The target is the HoxA-like transcriptional regulator from Halorhabdus.

Target sequence: MAPIQAVLVSSPDEDVVSSLTATLRDRWPTRTATSPDETTRSLDENVTVVVFDTAFAGLSLDDLAAMTTEQSPDAQVLQLGTSMDPNAGRADAVLTHAAETDTICSTVDRLQRRARYNRLLSRFYSLSRARSERASENETDKSAQEIADIKCELDELAAALDDEDLFDAALGSTDGVP

Starting minibinder sequence: SKEEYKEQAKKFLFESDAIIKRLKKRKLSEDTKEDAELIADIFFGIFKRGEKAGASEEKIEKAYKQFQKEIGKILQ

Folding the sequences together gives this model.
Amino acid sequence: MAPIQAVLVSSPDEDVVSSLTATLRDRWPTRTATSPDETTRSLDENVTVVVFDTAFAGLSLDDLAAMTTEQSPDAQVLQLGTSMDPNAGRADAVLTHAAETDTICSTVDRLQRRARYNRLLSRFYSLSRARSERASENETDKSAQEIADIKCELDELAAALDDEDLFDAALGSTDGVP
Amino acid sequence: SKEEYKEQAKKFLFESDAIIKRLKKRKLSEDTKEDAELIADIFFGIFKRGEKAGASEEKIEKAYKQFQKEIGKILQ
Repeated sequence: MAPIQAVLVSSPDEDVVSSLTATLRDRWPTRTATSPDETTRSLDENVTVVVFDTAFAGLSLDDLAAMTTEQSPDAQVLQLGTSMDPNAGRADAVLTHAAETDTICSTVDRLQRRARYNRLLSRFYSLSRARSERASENETDKSAQEIADIKCELDELAAALDDEDLFDAALGSTDGVP
Repeated sequence: SKEEYKEQAKKFLFESDAIIKRLKKRKLSEDTKEDAELIADIFFGIFKRGEKAGASEEKIEKAYKQFQKEIGKILQ
């Protein structure tokens, strides 16, 4: 079963939330949040893109990054805002509130592909570590096939992503720990 | 800046190769060696495409640190 790739729309502006939901819900499961507390409660491992409005008071991109690292580890952040906010550099993509529907959808689609690449890469690492630590012959055979299948899908996603998105997908997956 | 970027990427690719050579010296199972080589291949591809995209030195350094972390986990 393919993993769920839900989008969370986080904005204090009900009109922004309503418009984005109408744009996105036909393609992705779409959640909404209009407060910092609701944003926190709406994150889980099924959220892979957060559309984050910088108009929030009391919720920064740094706060969001900490939340996603813990609750939604594959999540990509689309910043919605025009501010020269010092935190703008931590988002995975940036659009203005004036962005057209097609631009929003294509940006979310790119971020969803990056999230999938990231998730598969993390799974690849996890399986490889498990194989190196155990002696079970039966689990080794199953893990080897899953590793090969994941490698194939990573190659397919890599071919479908442009160079910048692929590189960022490989980086944006992790906690950024040195 | 494109020239500086290429230099940093080459440094990280060379250090990745050094990690692979150290892995070959260890008495590891063939499965572990095979998986480590696949991971190195993935990171080589990532670094090469990051070079083409003009990724910053900071991003390339982060990618290299992640590669070291993941290879280290396989070895532990």

All structures and binding outcomes here are computational predictions, and none has been measured.

What does E58R do to the starting design, our first reference? Binder Glu58, on helix 3, has no stable contact with the target.

Result: Predicted binding is essentially unchanged. Arg58 finds no steady partner either, and the reference stays.

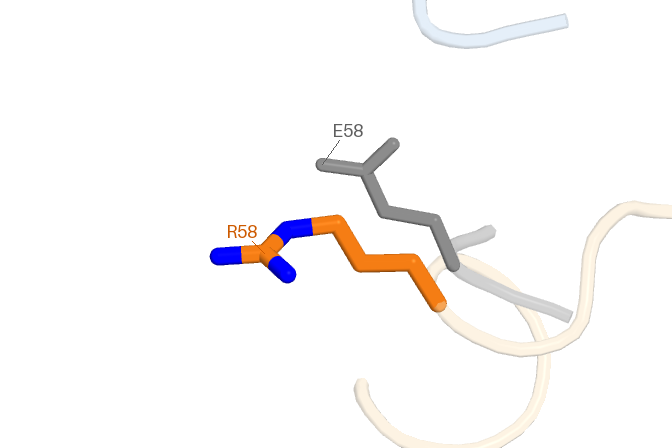
E58R, with no target residue near enough to draw; close-ups show old side chains in gray, new ones in orange and target residues in blue. Dashes in these pictures mark polar contacts in a single prediction; the text goes by what most predictions agree on, which may be fewer bonds.

How does R49V fare? Binder Arg49, on helix 2, forms a salt bridge with target Asp163, lies against Leu166 and hydrogen-bonds to the backbone of Ala158 and Leu161.

Result: The variant is predicted to bind worse and is dropped. It cannot be placed reliably on the target, but valine plainly lacks arginine's reach, charge and side-chain hydrogen-bond donors.

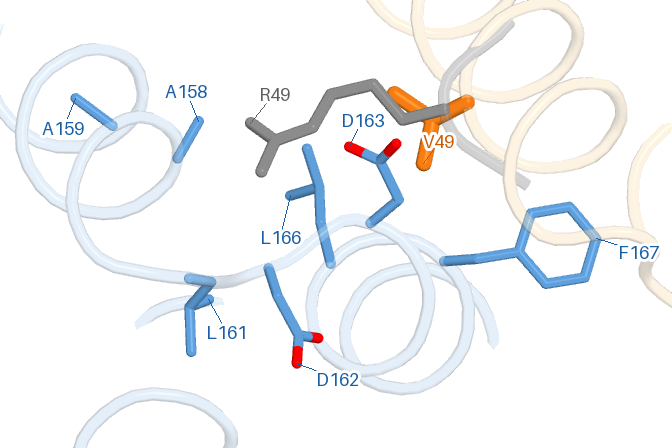
R49V with target Ala158, Leu161, Asp163 and Leu166.

What follows from K73A? Binder Lys73, on helix 3, rests against target Arg129.

Result: This variant is predicted to bind more tightly and becomes the reference. Ala73 still touches Arg129, which gains a salt bridge with binder Glu70. Removing a positive charge from beside the arginine probably relieves repulsion.

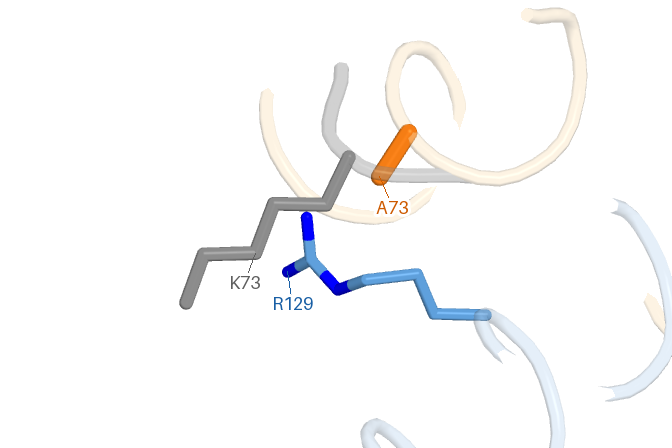
K73A beside target Arg129.

What about I46L+A55I? Binder Ile46, on helix 2, contacts target Phe167 and Ala170, while Ala55, in the following loop, contacts Phe167.

Result: The pair scores above the reference and replaces it. Leu46 adds target Leu166, and Ile55 adds Asp163 and Glu164. Binder Lys59 gains a salt bridge to target Glu164, while binder Asp41 loses its bridge to Lys151. Fuller hydrophobic packing around Phe167 may explain the gain, though neither change can be credited alone.

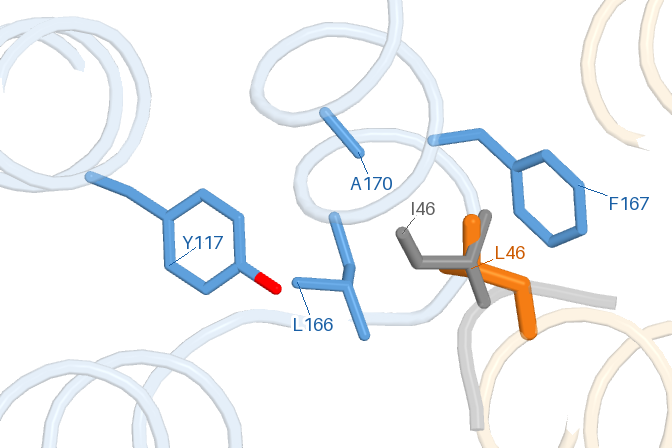
I46L with target Tyr117, Leu166, Phe167 and Ala170.

Does Q66L make a difference? In the reference, binder Gln66 on helix 3 only grazes target Tyr125 and Leu171.

Result: It scores level with the reference and is not kept. Leu66 brushes those residues and Ala170, probably too lightly to bury much hydrophobic surface.

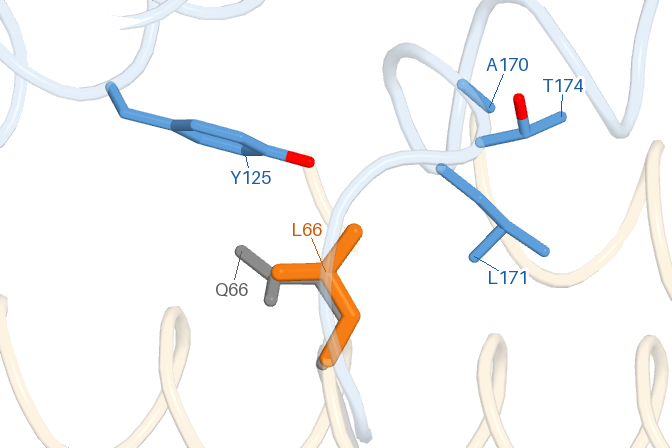
Q66L with target Tyr125, Ala170, Leu171 and Thr174.

How does R49Q compare? Binder Arg49 still holds target Asp163 and the backbone of Ala158 and Leu161.

Result: The change is computed to be unfavorable, so arginine stays. Gln49 touches target Asp163 and Phe167 but makes neither the salt bridge nor the backbone hydrogen bonds. Polarity alone seems insufficient here.

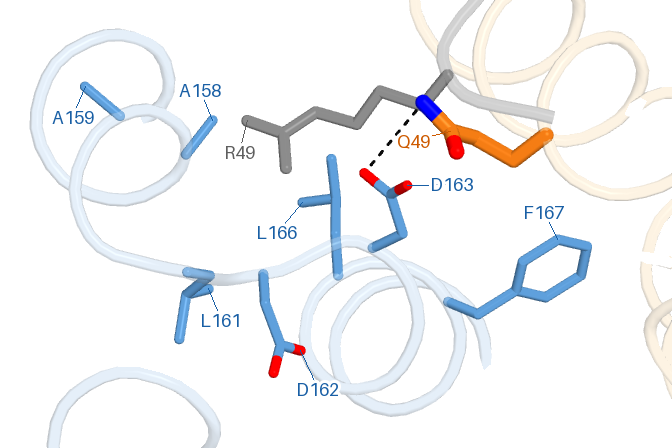
R49Q with target Ala158, Leu161, Asp163 and Phe167.

And R49W? This puts an aromatic ring in place of the same binder arginine, the partner of target Asp163.

Result: The variant is predicted to bind far more weakly and is discarded. Its position on the target is uncertain. Valine, glutamine and tryptophan all give up arginine's charged, hydrogen-bonding tip, which is the likely common cause.

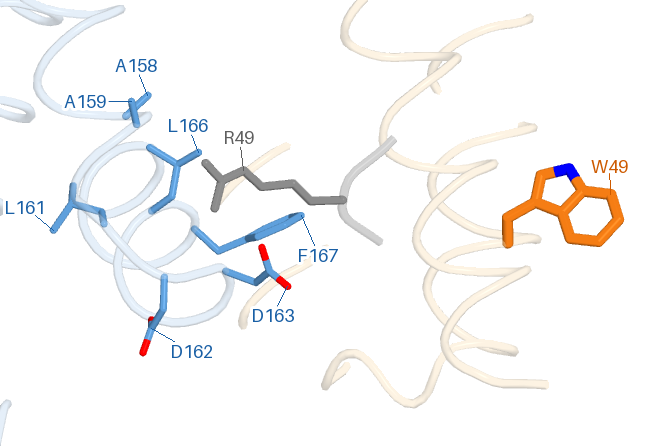
R49W overlaid on the reference pose, with target Ala158, Leu161, Asp163 and Leu166.

What is the effect of D35S? Binder Asp35, on helix 2, sits against target Ser128 and forms a salt bridge with Arg131.

Result: The variant outperforms the reference in silico and takes its place. Ser35 only skims those two residues, but binder Thr32 gains a hydrogen bond to target Ser132, and binder Asp41 regains its bridge to Lys151. A neutral residue may let the helix settle more comfortably, since aspartate is costly to remove from water.

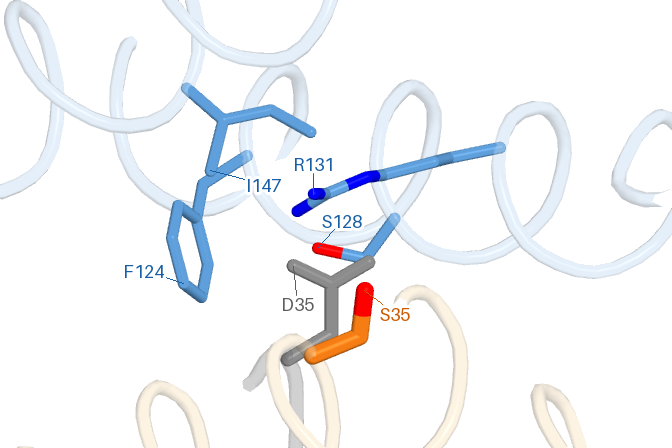
D35S with target Phe124, Ser128, Arg131 and Ile147.

What happens with D31A+A53S, both on helix 2? Binder Asp31 forms a salt bridge with target Arg131 but also lies near the like-charged Asp141. Binder Ala53 touches target Asp163.

Result: Predicted binding holds steady, and neither change is kept. Ala31 still touches Arg131, having shed both the bridge and the repulsion, and Ser53 hydrogen-bonds to Asp163. These effects may be small or may cancel.

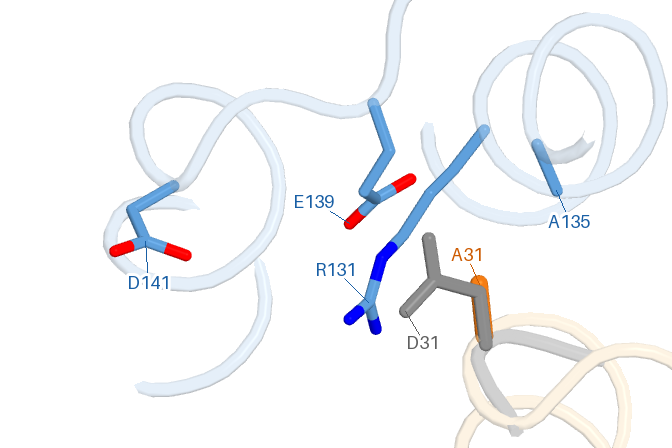
D31A with target Arg131, Ala135, Glu139 and Asp141.

How does S35N+A53S perform? Binder Ser35 makes glancing contact with target Ser128 and Arg131, and Ala53 touches Asp163.

Result: The pair scores on a par with the reference and is set aside. Asn35 hydrogen-bonds to target Arg131, Ser132 and the Ser128 backbone, and Ser53 to Asp163. However, binder Thr32 and Ile74 lose their hydrogen bonds to Ser132, and Leu38 leaves target Lys151. The new bonds appear mostly to replace old contacts.

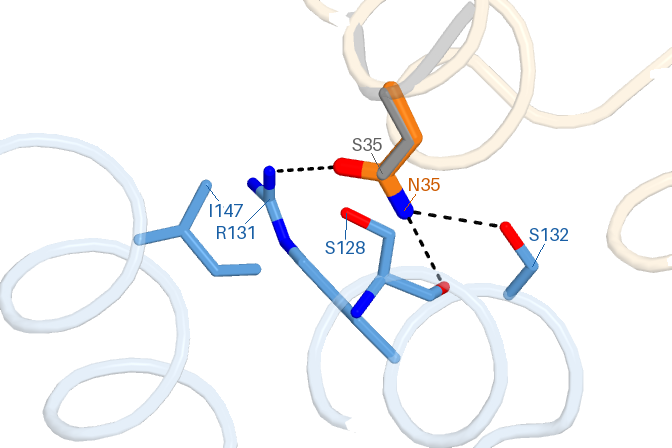
S35N with target Ser128, Arg131, Ser132 and Ile147.

Does A73M shift the prediction? Binder Ala73 lies against target Arg129.

Result: There is no appreciable shift, so alanine stays. Met73 makes the same contact. This suggests that the earlier gain here came from removing lysine's charge rather than its bulk.

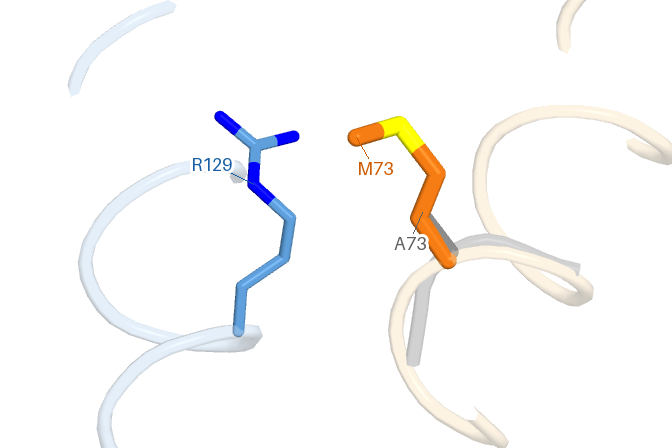
A73M beside target Arg129.

What does E70R do? Binder Glu70, on helix 3, contacts target Tyr125 and forms a salt bridge with Arg129.

Result: The change is computed to be neutral and is not adopted. Arg70 keeps the Tyr125 contact, but the bridge disappears, as does binder Ala73's contact with Arg129. That bridge evidently contributes little on balance.

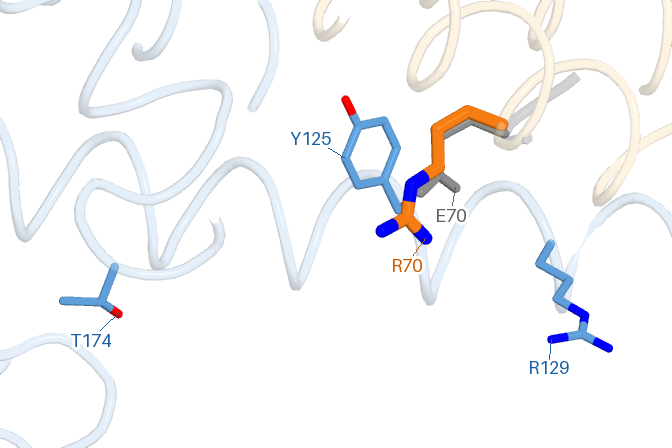
E70R with target Tyr125, Arg129 and Thr174.

What about D31A alone? Binder Asp31 lies between an attractive target residue, Arg131, and a repulsive one, Asp141.

Result: It is predicted to bind about as well as the reference, which stays. Ala31 still touches Arg131, and the lost attraction may be offset by the lost repulsion.

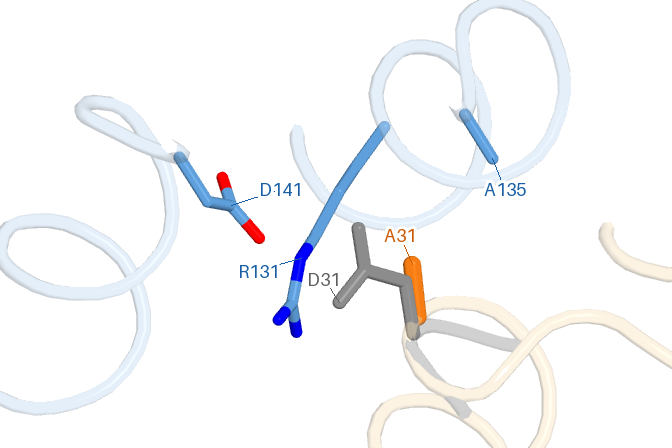
D31A with target Arg131, Ala135 and Asp141.

How does T32V+E58R fare? Binder Thr32, on helix 2, hydrogen-bonds to target Ser132, while Glu58 has no lasting partner.

Result: Predicted binding barely moves, and the pair is left behind. Val32 touches Ser132 without a hydrogen bond, and Arg58 grazes target Val177 and Pro178. The Thr32 bond therefore looks dispensable.

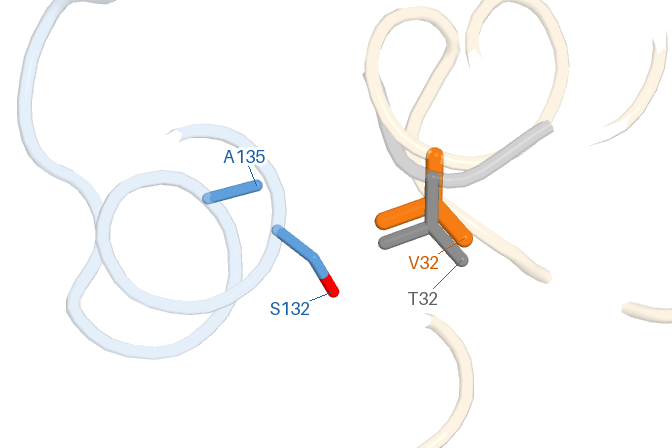
T32V with target Ser132 and Ala135.

What comes of A63F? Binder Ala63, on helix 3, lightly touches target Phe167 and Leu171.

Result: The variant scores far below the reference and is dropped. Phe63 contacts target Phe167, Ala170 and Leu171, but binder Leu46 loses Phe167, Ile55 loses Asp163, and Lys59 loses its bridge to Glu164. The large ring probably crowds a patch that its neighbors already fill.

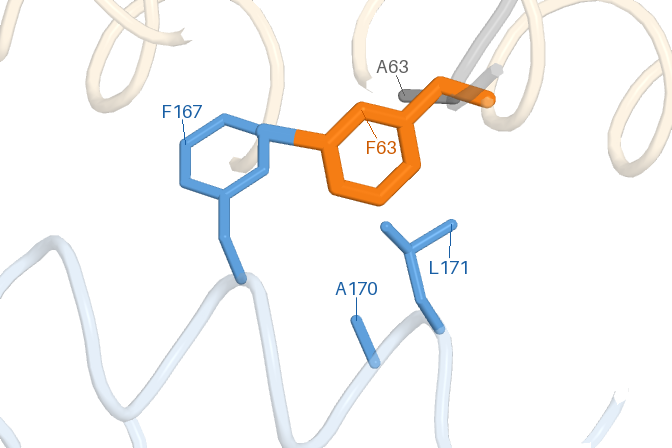
A63F with target Phe167, Ala170 and Leu171.

How does L38Y+K59Q compare? Binder Leu38, on helix 2, nestles against target Phe124 and Lys151. Binder Lys59, on helix 3, contacts target Phe167 and forms salt bridges with Glu164 and Asp168.

Result: The pair is predicted to bind much worse and is discarded. Tyr38 keeps leucine's contacts, reaches target Leu154, and hydrogen-bonds to Asp155 and the Lys151 backbone. Gln59 keeps Phe167 but loses the bridges. Target Lys151 also switches its salt bridge from binder Asp41 to Glu34. Tyrosine's bulk, the missing charge or both could be responsible.

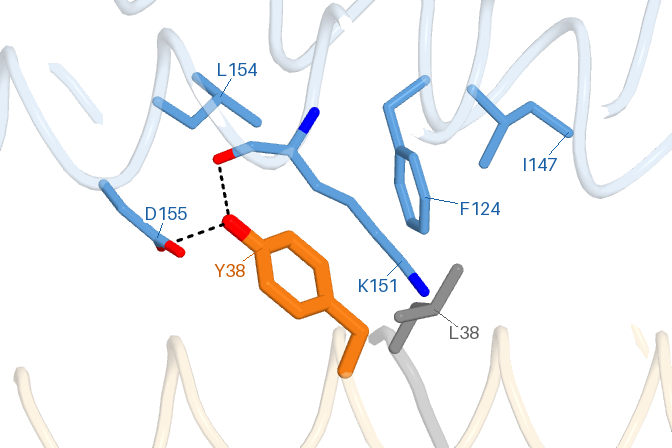
L38Y with target Phe124, Lys151, Leu154 and Asp155.

What is the effect of D31A+I74V? Binder Asp31 pairs with target Arg131. Binder Ile74, on helix 3, contacts target Ser128 and Arg129 and has a backbone hydrogen bond with Ser132.

Result: The variant matches the reference in silico and is not carried forward. Ala31 again gives up the bridge, and Val74 loses Arg129 but keeps Ser128 and the hydrogen bond. Isoleucine's extra carbon seems to matter little.

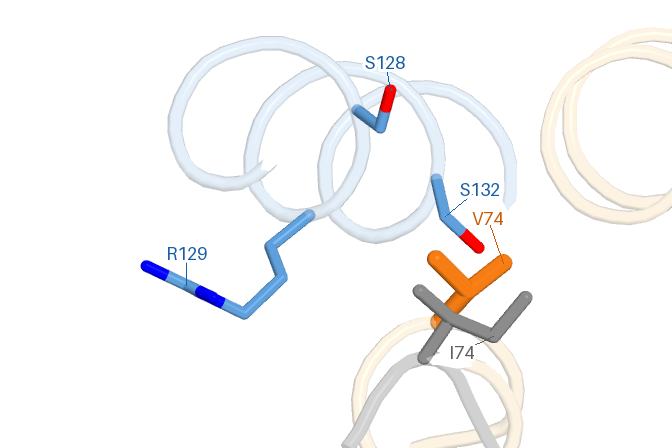
I74V with target Ser128, Arg129 and Ser132.

What does E58R do on its own in the current reference? Binder Glu58 still makes no persistent contact with the target.

Result: Predicted binding remains similar, and the reference stands. Arg58 now forms a salt bridge with target Asp175, which binder Lys62 also touches. Such a pairing at the edge of the interface may be too exposed to water to add much.

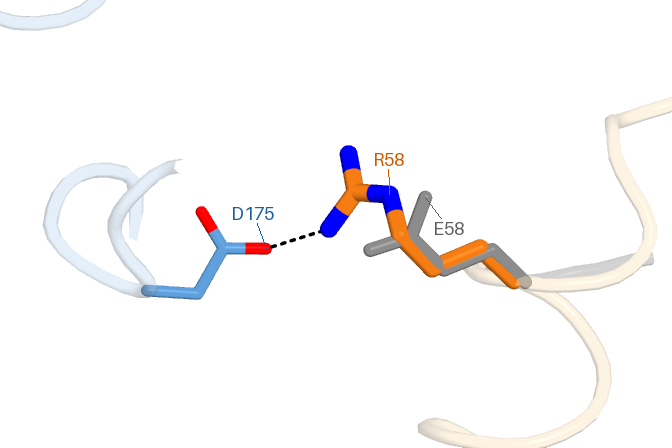
E58R beside target Asp175.

The best design overall carries D35S+I46L+A55I+K73A. It has a confidently modelled interface and is predicted to bind far better than the start.

Final sequence: SKEEYKEQAKKFLFESDAIIKRLKKRKLSEDTKESAELIADIFFGLFKRGEKAGISEEKIEKAYKQFQKEIGAILQ

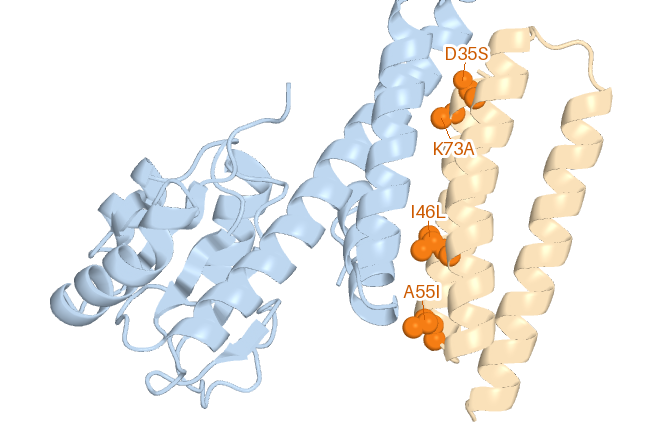
The final complex, with the target in pale blue, the binder in pale orange and the changed side chains as orange spheres.

For this target, the predictions favor a closely fitted hydrophobic center with positive charge beside it. Binder Leu46, Ile55 and Ile60 surround target Phe167, where aliphatic side chains suit and position 63 is best left small. Binder Leu38, Ile39 and Ile42 cover target Phe124, and Phe43 meets Tyr125, though these positions are largely unexplored.

The clearest preference is for arginine at binder position 49, which can reach both target Asp163 and the nearby backbone. Binder Lys59, facing target Glu164 and Asp168, is worth retaining along with Leu38, since replacing them together is computed to be very costly.

The predictions also favor uncharged residues at binder positions 35 (serine rather than aspartate) and 73 (alanine or methionine rather than lysine). Positions 31, 32, 53, 58, 66, 70 and 74 tolerate the changes tried. They argue against replacing Arg49, crowding target Phe167 with an aromatic ring at position 63, or assuming that an added hydrogen bond or salt bridge must help.